# Nanobody variants against a gamma-glutamylcyclotransferase AIG2-like protein

Target sequence: MILYFAYGSCMDELSFKRTVGENGYKLMGRAVLPDFRLAFTLYSPNRKGGVADILWSPGETVEGILYQLNPKALPDLDEREGVSHGRYKRIQVNVCHQGKKKMAMTYTVVKKESKEVCPHPSYLKEIMRGAGRLSREYQEQLRKACKERFGIFV

Starting nanobody sequence: EVQLVESGGRLVRTGGSLRLSCAASGYTSSTSIMGWFRQAPGKEREVVAAINTEKGKTWYADSVKGRFTISRDNAKNTVYLQMNSLKPEDTAVYYCARFNPYGFSINPLDLVDYWGQGTQVTVSS

Modelled complex:
């Protein structure tokens, strides 16, 4: 059994299910990753913009979705994340879920750009669609950040 | 150029307390993250505590939570580390550090753009 913390497009359960299959996971719900911040650190030609990442940032938080992942689904998720092509790598993080600290796997960009890369509005809309299970406060923070940092209204 | 000067390291007994200071000079931005690392003999340097000096938010390594408190005095451009309930395993050189506020890493060590010279803390049994 593997716990997986999603903070980008995999928060959209329909999209995630297409990657891991209906029997590949169980949705556990909202979780909070303390002391990290969301950033867009790698250009993706397929997304035509920056893709989501997390960076160590004491005092900041990232919200996301916690899944219980069937270990047999891990290769498909790695493929989606481009692990064999050096795009993302797996890391372990501690998240808070239902008031309890849990160790979970997540992904981070291997070779980050030197500056934040503006995400495409359609990619941000996918993230916001998956963010529907997150706190209203975090959703407002995401919208504000997109407007202020990139001039994008979501 | 930013300069960081630590002070306050000394020998203390197990269970004792000690306060470290880090005075910053040269420049600070309005959004700065300052912190303390430590390096025990033969070990890699590890982050102990950090503070966002503008927002006042703090972070602590699990090994020191509940025993150490990081704080700041922005008027003096100084960051403090109050260390209580000290243990022999807290023995190390303690370094003040300034983090790159725009750094792109998951590893705190990679995010440091300025280091102090270090101050020795020794905890006797």
């Amino acid at each position: 059994m593997i716990l997986y913390f999603a903070y980008g497009s995999c928060m959209d359960e329909l999209s995630f299910k297409r990657t891991v299959g209906e029997n590949g996971y169980k949705l556990m719900g909202r979780a909070v990753l303390p002391d990290f911040r969301l950033a867009f650190t790698l250009y993706s030609p397929n997304r035509k913009g920056g893709v989501a990442d997390i960076l160590w940032s004491p005092g900041e938080t990232v919200e996301g979705i916690l899944y219980q992942l069937n270990p047999k689904a891990l290769p498909d998720l790695d493929e989606r994340e481009g692990v064999s092509h050096g795009r993302y790598k797996r890391i372990q993080v501690n998240v808070c879920h239902q008031g309890k600290k849990k160790m979970a796997m997540t992904y981070t960009v291997v070779k980050k750009e030197s500056k934040e890369v503006c995400p495409h509005p359609s990619y941000l809309k996918e993230i916001m669609r998956g963010a529907g299970r997150l706190s209203r406060e975090y959703q407002e923070q995401l919208r504000k950040a997109c407007k202020e940092r990139f001039g994008i209204f979501v | 150029e930013v300069q960081l000067v630590e002070s306050g390291g000394r020998l203390v007994r197990t269970g004792g307390s000690l306060r470290l200071s880090c005075a910053a000079s040269g420049y600070t931005s309005s959004t700065s993250i300052m912190g303390w690392f430590r390096q025990a003999p033969g070990k890699e340097r590890e982050v102990v505590a950090a503070i966002n000096t503008e927002k006042g938010k703090t972070w602590y390594a699990d090994s020191v939570k509940g025993r150490f408190t990081i704080s700041r005095d922005n008027a003096k451009n100084t960051v403090y580390l109050q260390m209580n309930s000290l243990k022999p395993e807290d023995t190390a050189v303690y370094y003040c550090a300034r983090f790159n506020p725009y750094g792109f890493s998951i590893n705190p060590l990679d995010l440091v753009d300025y280091w102090g010279q270090g101050t020795q803390v020794t905890v006797s049994s």

The target was a gamma-glutamylcyclotransferase AIG2-like domain-containing protein from Thermoactinomycetaceae, or possibly one domain of it. All structures and binding effects described here were computed, and none was measured in an experiment. Residues are numbered sequentially along each chain, without an antibody numbering scheme.

The site combined target strand residues, including Phe36, Arg37, Trp56 and Ile91, with loops bearing Asp35, Pro58, Glu60 and Lys112. In the starting model, the binder's CDR1 and CDR2 gathered around target Pro58, and binder Lys55 formed a salt bridge with target Glu60. CDR3 lay against target Trp56 and reached across to Phe36, Ile91 and Lys112.

Each round compared one edit with the parent, the best design up to that point. Edited residues always belong to the binder.

## Round 1: Ser105 to Gly

When Ser105 to Gly was introduced into the parent, predicted binding declined sharply. This CDR3 serine had shared a backbone-to-backbone hydrogen bond with target Trp56, whereas the variant could not be placed reliably on the target. Glycine can make the same bond, so its greater flexibility may have unsettled the loop. Serine stayed.

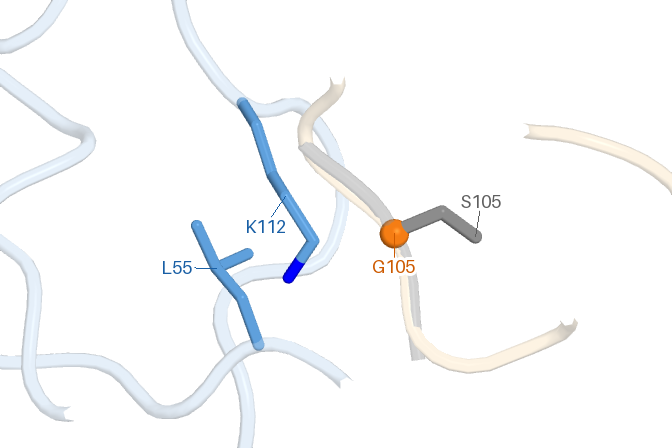
Ser105 to Gly is shown near target Leu55 and Lys112, with the old side chain gray, the new residue orange and target residues blue. Only one of the repeated predictions is pictured each time, with dashes for its possible hydrogen bonds; the text counts only contacts that most of the models share.

## Round 2: Pro108 to Trp

Pro108 to Trp, within CDR3, strongly disfavored modelled binding. Proline had rested against target Trp56, and with tryptophan no dependable bound arrangement emerged. The edit added bulk and released a backbone constraint, either of which could have been responsible. It was discarded.

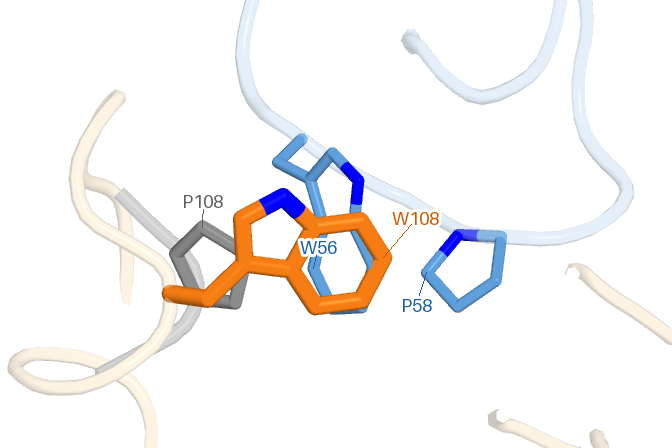
Pro108 to Trp appears beside target Trp56 and Pro58, with the variant laid onto the parent's pose.

## Round 3: Phe99 to Ile

With Phe99 to Ile in place, the binder was predicted to bind better. Both side chains at this CDR3 position lay against target Trp56, while binder Phe104 lost its contact with target Lys112. A smaller, branched hydrophobic group may have let the loop settle more comfortably around the tryptophan, although the contacts alone did not establish this. The variant became the parent.

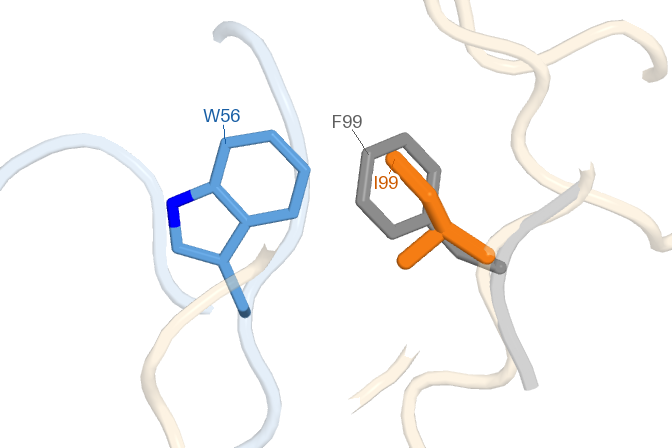
Phe99 to Ile is shown with target Trp56, the old binder laid onto the new pose.

## Round 4: Thr58 to Ile

When Thr58 to Ile was introduced, computed binding held steady. The CDR2 threonine had only grazed target Pro58 and Gly59, and isoleucine made no lasting contact. Elsewhere, binder Phe104 met target Lys112 and binder Ile106 met target Thr108, without evident benefit. The parent kept threonine.

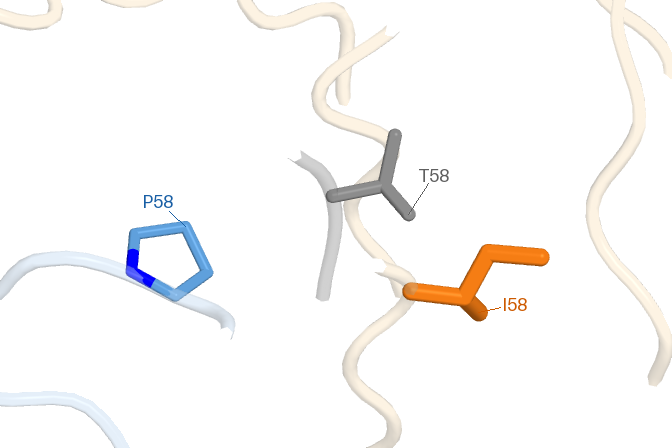
Thr58 to Ile is shown near target Pro58.

## Round 5: Pro101 to His

Pro101 to His in CDR3 disfavored predicted binding. Proline had lightly brushed target Leu55, Trp56 and Lys112, while histidine made a backbone hydrogen bond to target Arg37. However, binder Trp59 lost its hydrogen bond to target Asp35, and binder Lys65 came close to the similarly charged target Lys101. Proline may have mattered chiefly for loop shape, and it was retained.

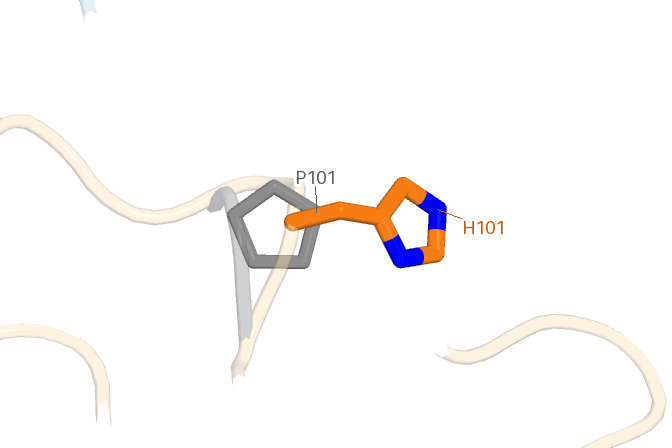
Pro101 to His is shown with the old binder laid onto the new pose and no target residue close enough to draw.

## Round 6: Tyr102 to Asp

With Tyr102 to Asp in place, the binder was expected to bind about as well as before. In the parent, this CDR3 tyrosine hydrogen-bonded to target Arg37 and Glu116 and lay against Thr41, Leu55, Lys112, Glu113, Ser114 and Glu116, much of the patch that binder Phe104 had covered in the starting model. Aspartate made only a backbone hydrogen bond to target Arg37. The contacts did not explain why so much could be lost at no apparent cost. Tyrosine stayed.

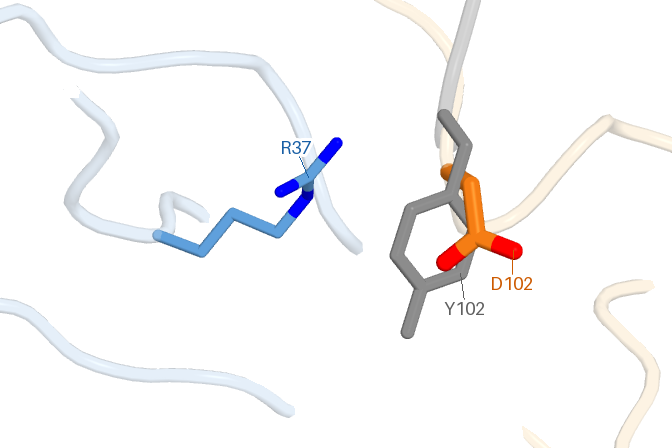
Tyr102 to Asp appears with target Arg37, the old binder laid onto the new pose.

## Round 7: Gly103 to Ala

Introducing Gly103 to Ala made predicted binding fall steeply. The CDR3 glycine had only skimmed target Lys112, yet the variant had no trustworthy placement on the target. Glycine allows backbone angles and close approaches that even a methyl group hinders, and the loop may have needed that freedom. The edit was dropped.

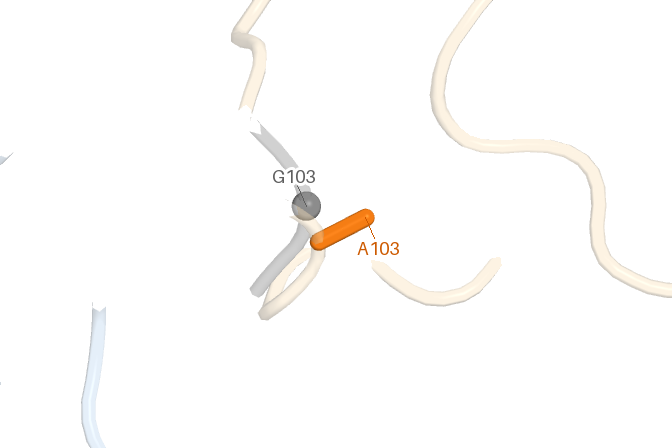
Gly103 to Ala is shown with no target residue near enough to draw.

## Round 8: Pro108 to Leu

Pro108 to Leu in CDR3 weighed heavily against modelled binding. Leucine still lay against target Trp56, as proline had, so hydrophobic contact alone appeared insufficient. Together with the tryptophan result, this suggested a need for proline's compactness or its constrained backbone. The parent was unchanged.

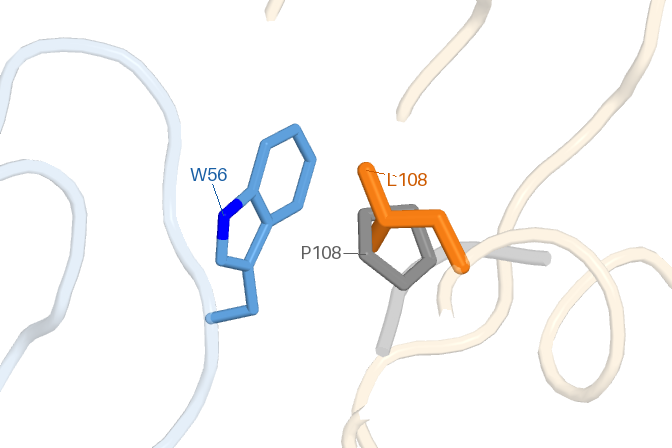
Pro108 to Leu is shown beside target Trp56.

## Round 9: Pro108 to Ala

With Pro108 to Ala, the binder was predicted to bind worse. Alanine preserved the contact with target Trp56, but the hydrogen bond from binder Trp59 to target Asp35 disappeared. The penalty was milder than with leucine or tryptophan, consistent with one cost for losing the proline ring and another for adding bulk. Proline remained.

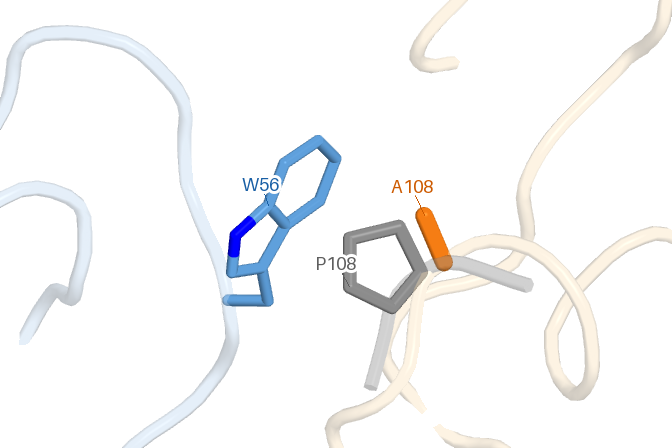
Pro108 to Ala is shown beside target Trp56.

## Round 10: Ala50 to Ile

When Ala50 to Ile was made in CDR2, computed binding stayed about level. Either residue touched target Trp56. Binder Phe104 and Ile106 gained contacts with target Lys112 and Thr108, respectively, while binder Ile33, Lys57 and Ile99 lost theirs with target Pro58, Gly59 and Trp56. The larger side chain seemed merely to redistribute the packing, and it was not carried forward.

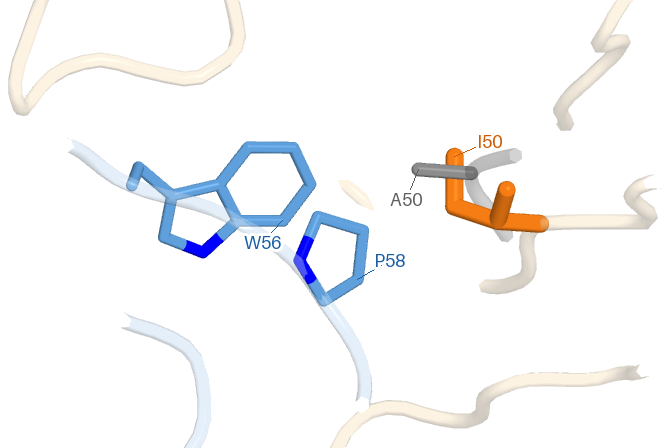
Ala50 to Ile appears with target Trp56 and Pro58.

## Round 11: Ile33 to Arg

Ile33 to Arg, within CDR1, disfavored predicted binding. Isoleucine had nestled against target Trp56 and Pro58, whereas arginine formed a hydrogen bond to target Ser57 and a salt bridge with Glu60. Binder Asn52 gained a hydrogen bond to the target Pro58 backbone, and binder Phe104 reached target Lys112. Meanwhile, binder Trp59 left target Pro58, and binder Lys65 approached the positive charge of target Lys101. The new polar bonds, which compete with water, apparently did not repay these costs. Isoleucine stayed.

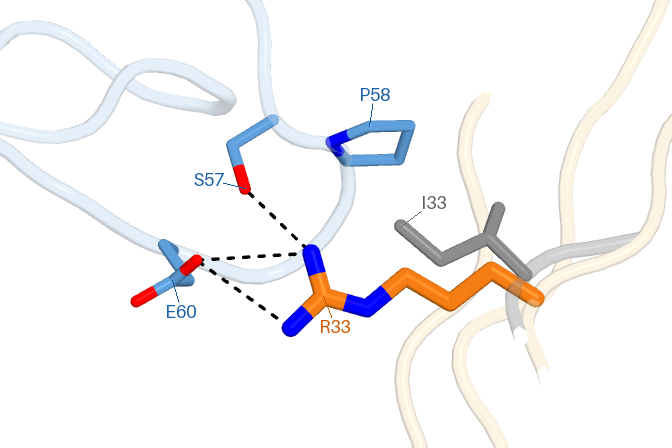
Ile33 to Arg is shown with target Ser57, Pro58 and Glu60, the old binder laid onto the new pose.

## Round 12: Tyr102 to His

With Tyr102 to His in place, expected binding was much the same. Tyrosine's broad contacts again gave way to a backbone hydrogen bond to target Arg37, while binder Phe104 and Ile106 picked up target Lys112 and Thr108. Tolerance of both histidine and aspartate suggested that this position was less demanding than its contacts implied. The parent kept tyrosine.

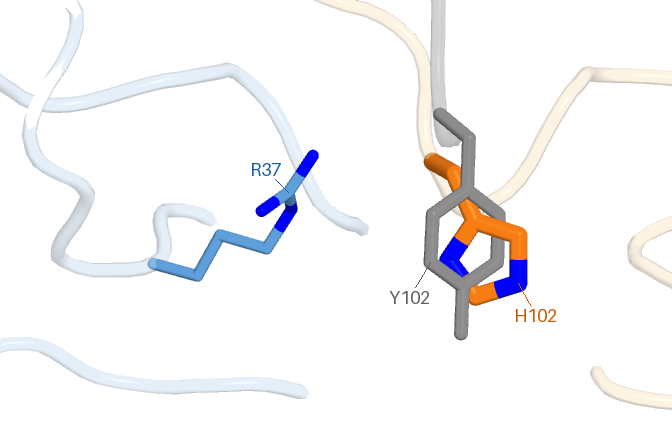
Tyr102 to His appears with target Arg37, the old binder laid onto the new pose.

## Round 13: Ile33 to Asp

When Ile33 to Asp was introduced, modelled binding declined. Aspartate gave up the packing against target Trp56 and Pro58 and found no stable partner, although binder Phe104 gained contact with target Lys112. A short, charged side chain probably could not fill isoleucine's place beside these largely nonpolar rings. The edit was set aside.

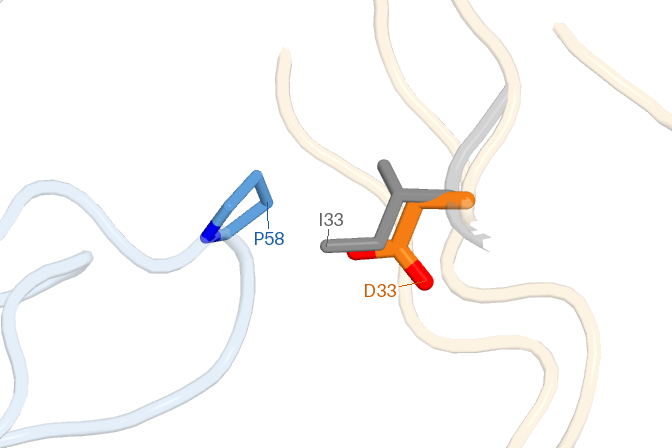
Ile33 to Asp is shown near target Pro58, the old binder laid onto the new pose.

## Round 14: Pro101 to Tyr

Pro101 to Tyr in CDR3 worked against predicted binding. Proline's glancing contacts were exchanged for equally faint ones with target Arg37, Ser57 and Glu60. Binder Phe104 and Ile106 gained packing against target Lys112 and Thr108, but this did not compensate. As with histidine, a change in loop shape was a plausible cause, and proline was kept.

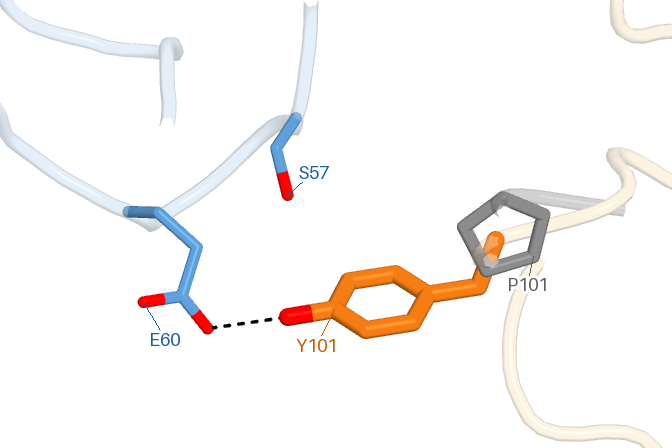
Pro101 to Tyr appears with target Ser57 and Glu60, the old binder laid onto the new pose.

## Round 15: Phe104 to Pro

With Phe104 to Pro in place, the binder was predicted to bind better. In the parent, this CDR3 phenylalanine made a backbone hydrogen bond to target Lys89 and leaned on target Val110. Proline kept the hydrogen bond and gave up the packing. Its ring may have held the backbone in a suitable shape, which would explain a gain without new contacts. This variant, also carrying Ile99, became the parent.

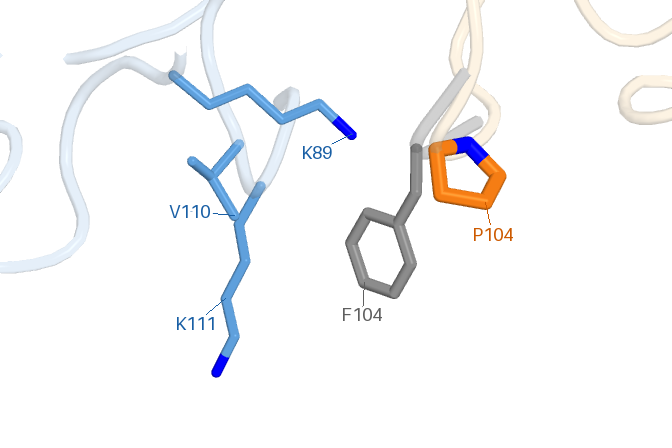
Phe104 to Pro is shown with target Lys89, Val110 and Lys111.

## Round 16: Leu111 to Ile

When Leu111 to Ile was introduced, computed binding held steady. The CDR3 leucine had made only marginal contact with target Trp56 in this parent, and isoleucine made none consistently. There seemed to be little to lose at this edge of the interface. Leucine stayed.

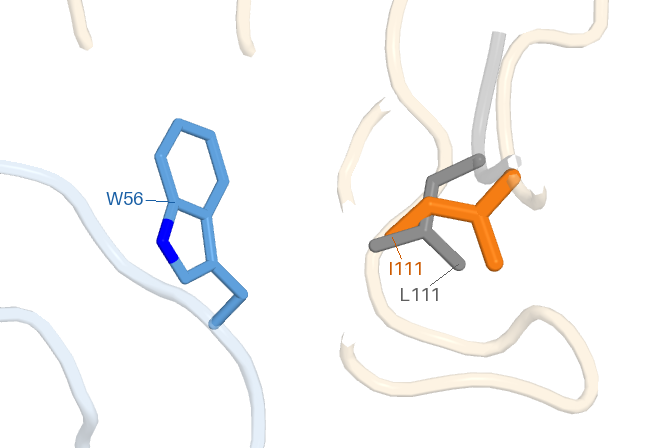
Leu111 to Ile is shown near target Trp56.

## Round 17: Ile106 to Tyr

Ile106 to Tyr, within CDR3, disfavored modelled binding. Both residues sat against the hydrophobic target pair Phe36 and Ile91, but binder Tyr102 lost contact with target Lys112 and Glu113. Accommodating the larger ring may have displaced the neighboring part of the loop. The edit was not kept.

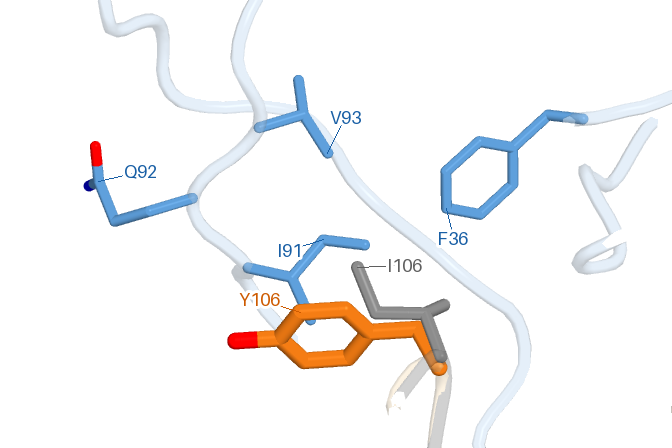
Ile106 to Tyr appears with target Phe36, Ile91, Gln92 and Val93.

## Round 18: Ile33 to Leu

With Ile33 to Leu in CDR1, the binder was predicted to bind far worse. Leucine touched target Trp56 and Pro58 just as isoleucine had, and only the contact between binder Tyr102 and target Lys112 was lost. That hardly explained a penalty greater than those for arginine and aspartate. Taken together, the variants hinted that isoleucine's particular shape, branched next to the backbone, mattered beyond its hydrophobicity. The parent was retained.

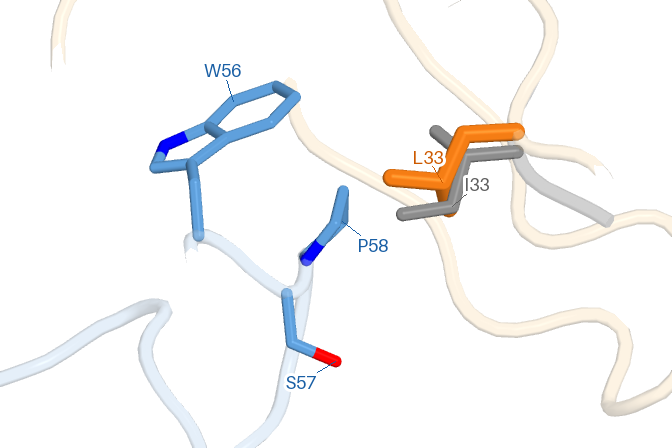
Ile33 to Leu is shown with target Trp56, Ser57 and Pro58.

## The design with Phe99 to Ile and Phe104 to Pro

The best design overall came from round 15. It carried Phe99 to Ile and Phe104 to Pro, had a confidently modelled interface, and was predicted to bind far better than the start.

Final sequence: EVQLVESGGRLVRTGGSLRLSCAASGYTSSTSIMGWFRQAPGKEREVVAAINTEKGKTWYADSVKGRFTISRDNAKNTVYLQMNSLKPEDTAVYYCARINPYGPSINPLDLVDYWGQGTQVTVSS

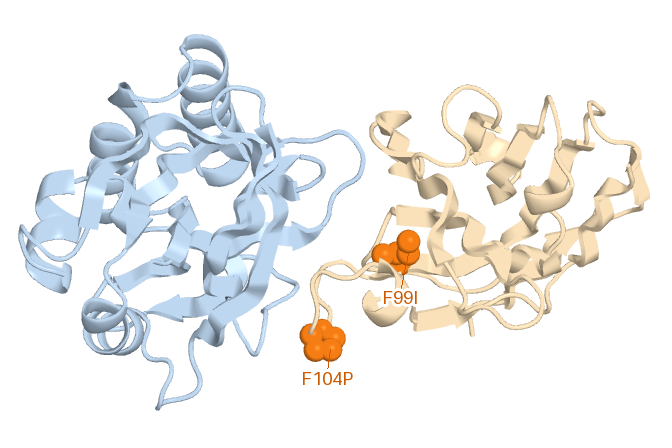
The whole final complex is shown with the target pale blue, the binder pale orange and the side chains that differ from the start as orange spheres.

## What the target wants from a binder

The predictions favored closely fitted nonpolar side chains around target Trp56 and Pro58. Binder Ile33, Ala50, Trp59, Ile99 and Pro108 formed this core, with isoleucine preferred at 33 and 99 and proline at 108. Binder Ile106 covered a second hydrophobic patch at target Phe36 and Ile91. The final model also paired binder Trp59 with target Asp35, binder Lys55 with target Glu60 and binder Lys57 with target Gly59, although these positions were never edited.

In CDR3, the predictions favored residues that govern backbone shape: Pro101, Gly103 and Pro104, the last keeping a backbone hydrogen bond to target Lys89. Serine was preferred to glycine at 105 in the starting design. Binder Tyr102 made broad contacts yet tolerated aspartate or histidine, and positions 50, 58 and 111 accepted isoleucine without gain.

The predictions argued against charged residues or leucine at binder position 33, histidine or tyrosine at 101, alanine at 103, tyrosine at 106 and every replacement tried at 108. Side-chain fit and loop shape appeared to be better guides to predicted binding than added contacts.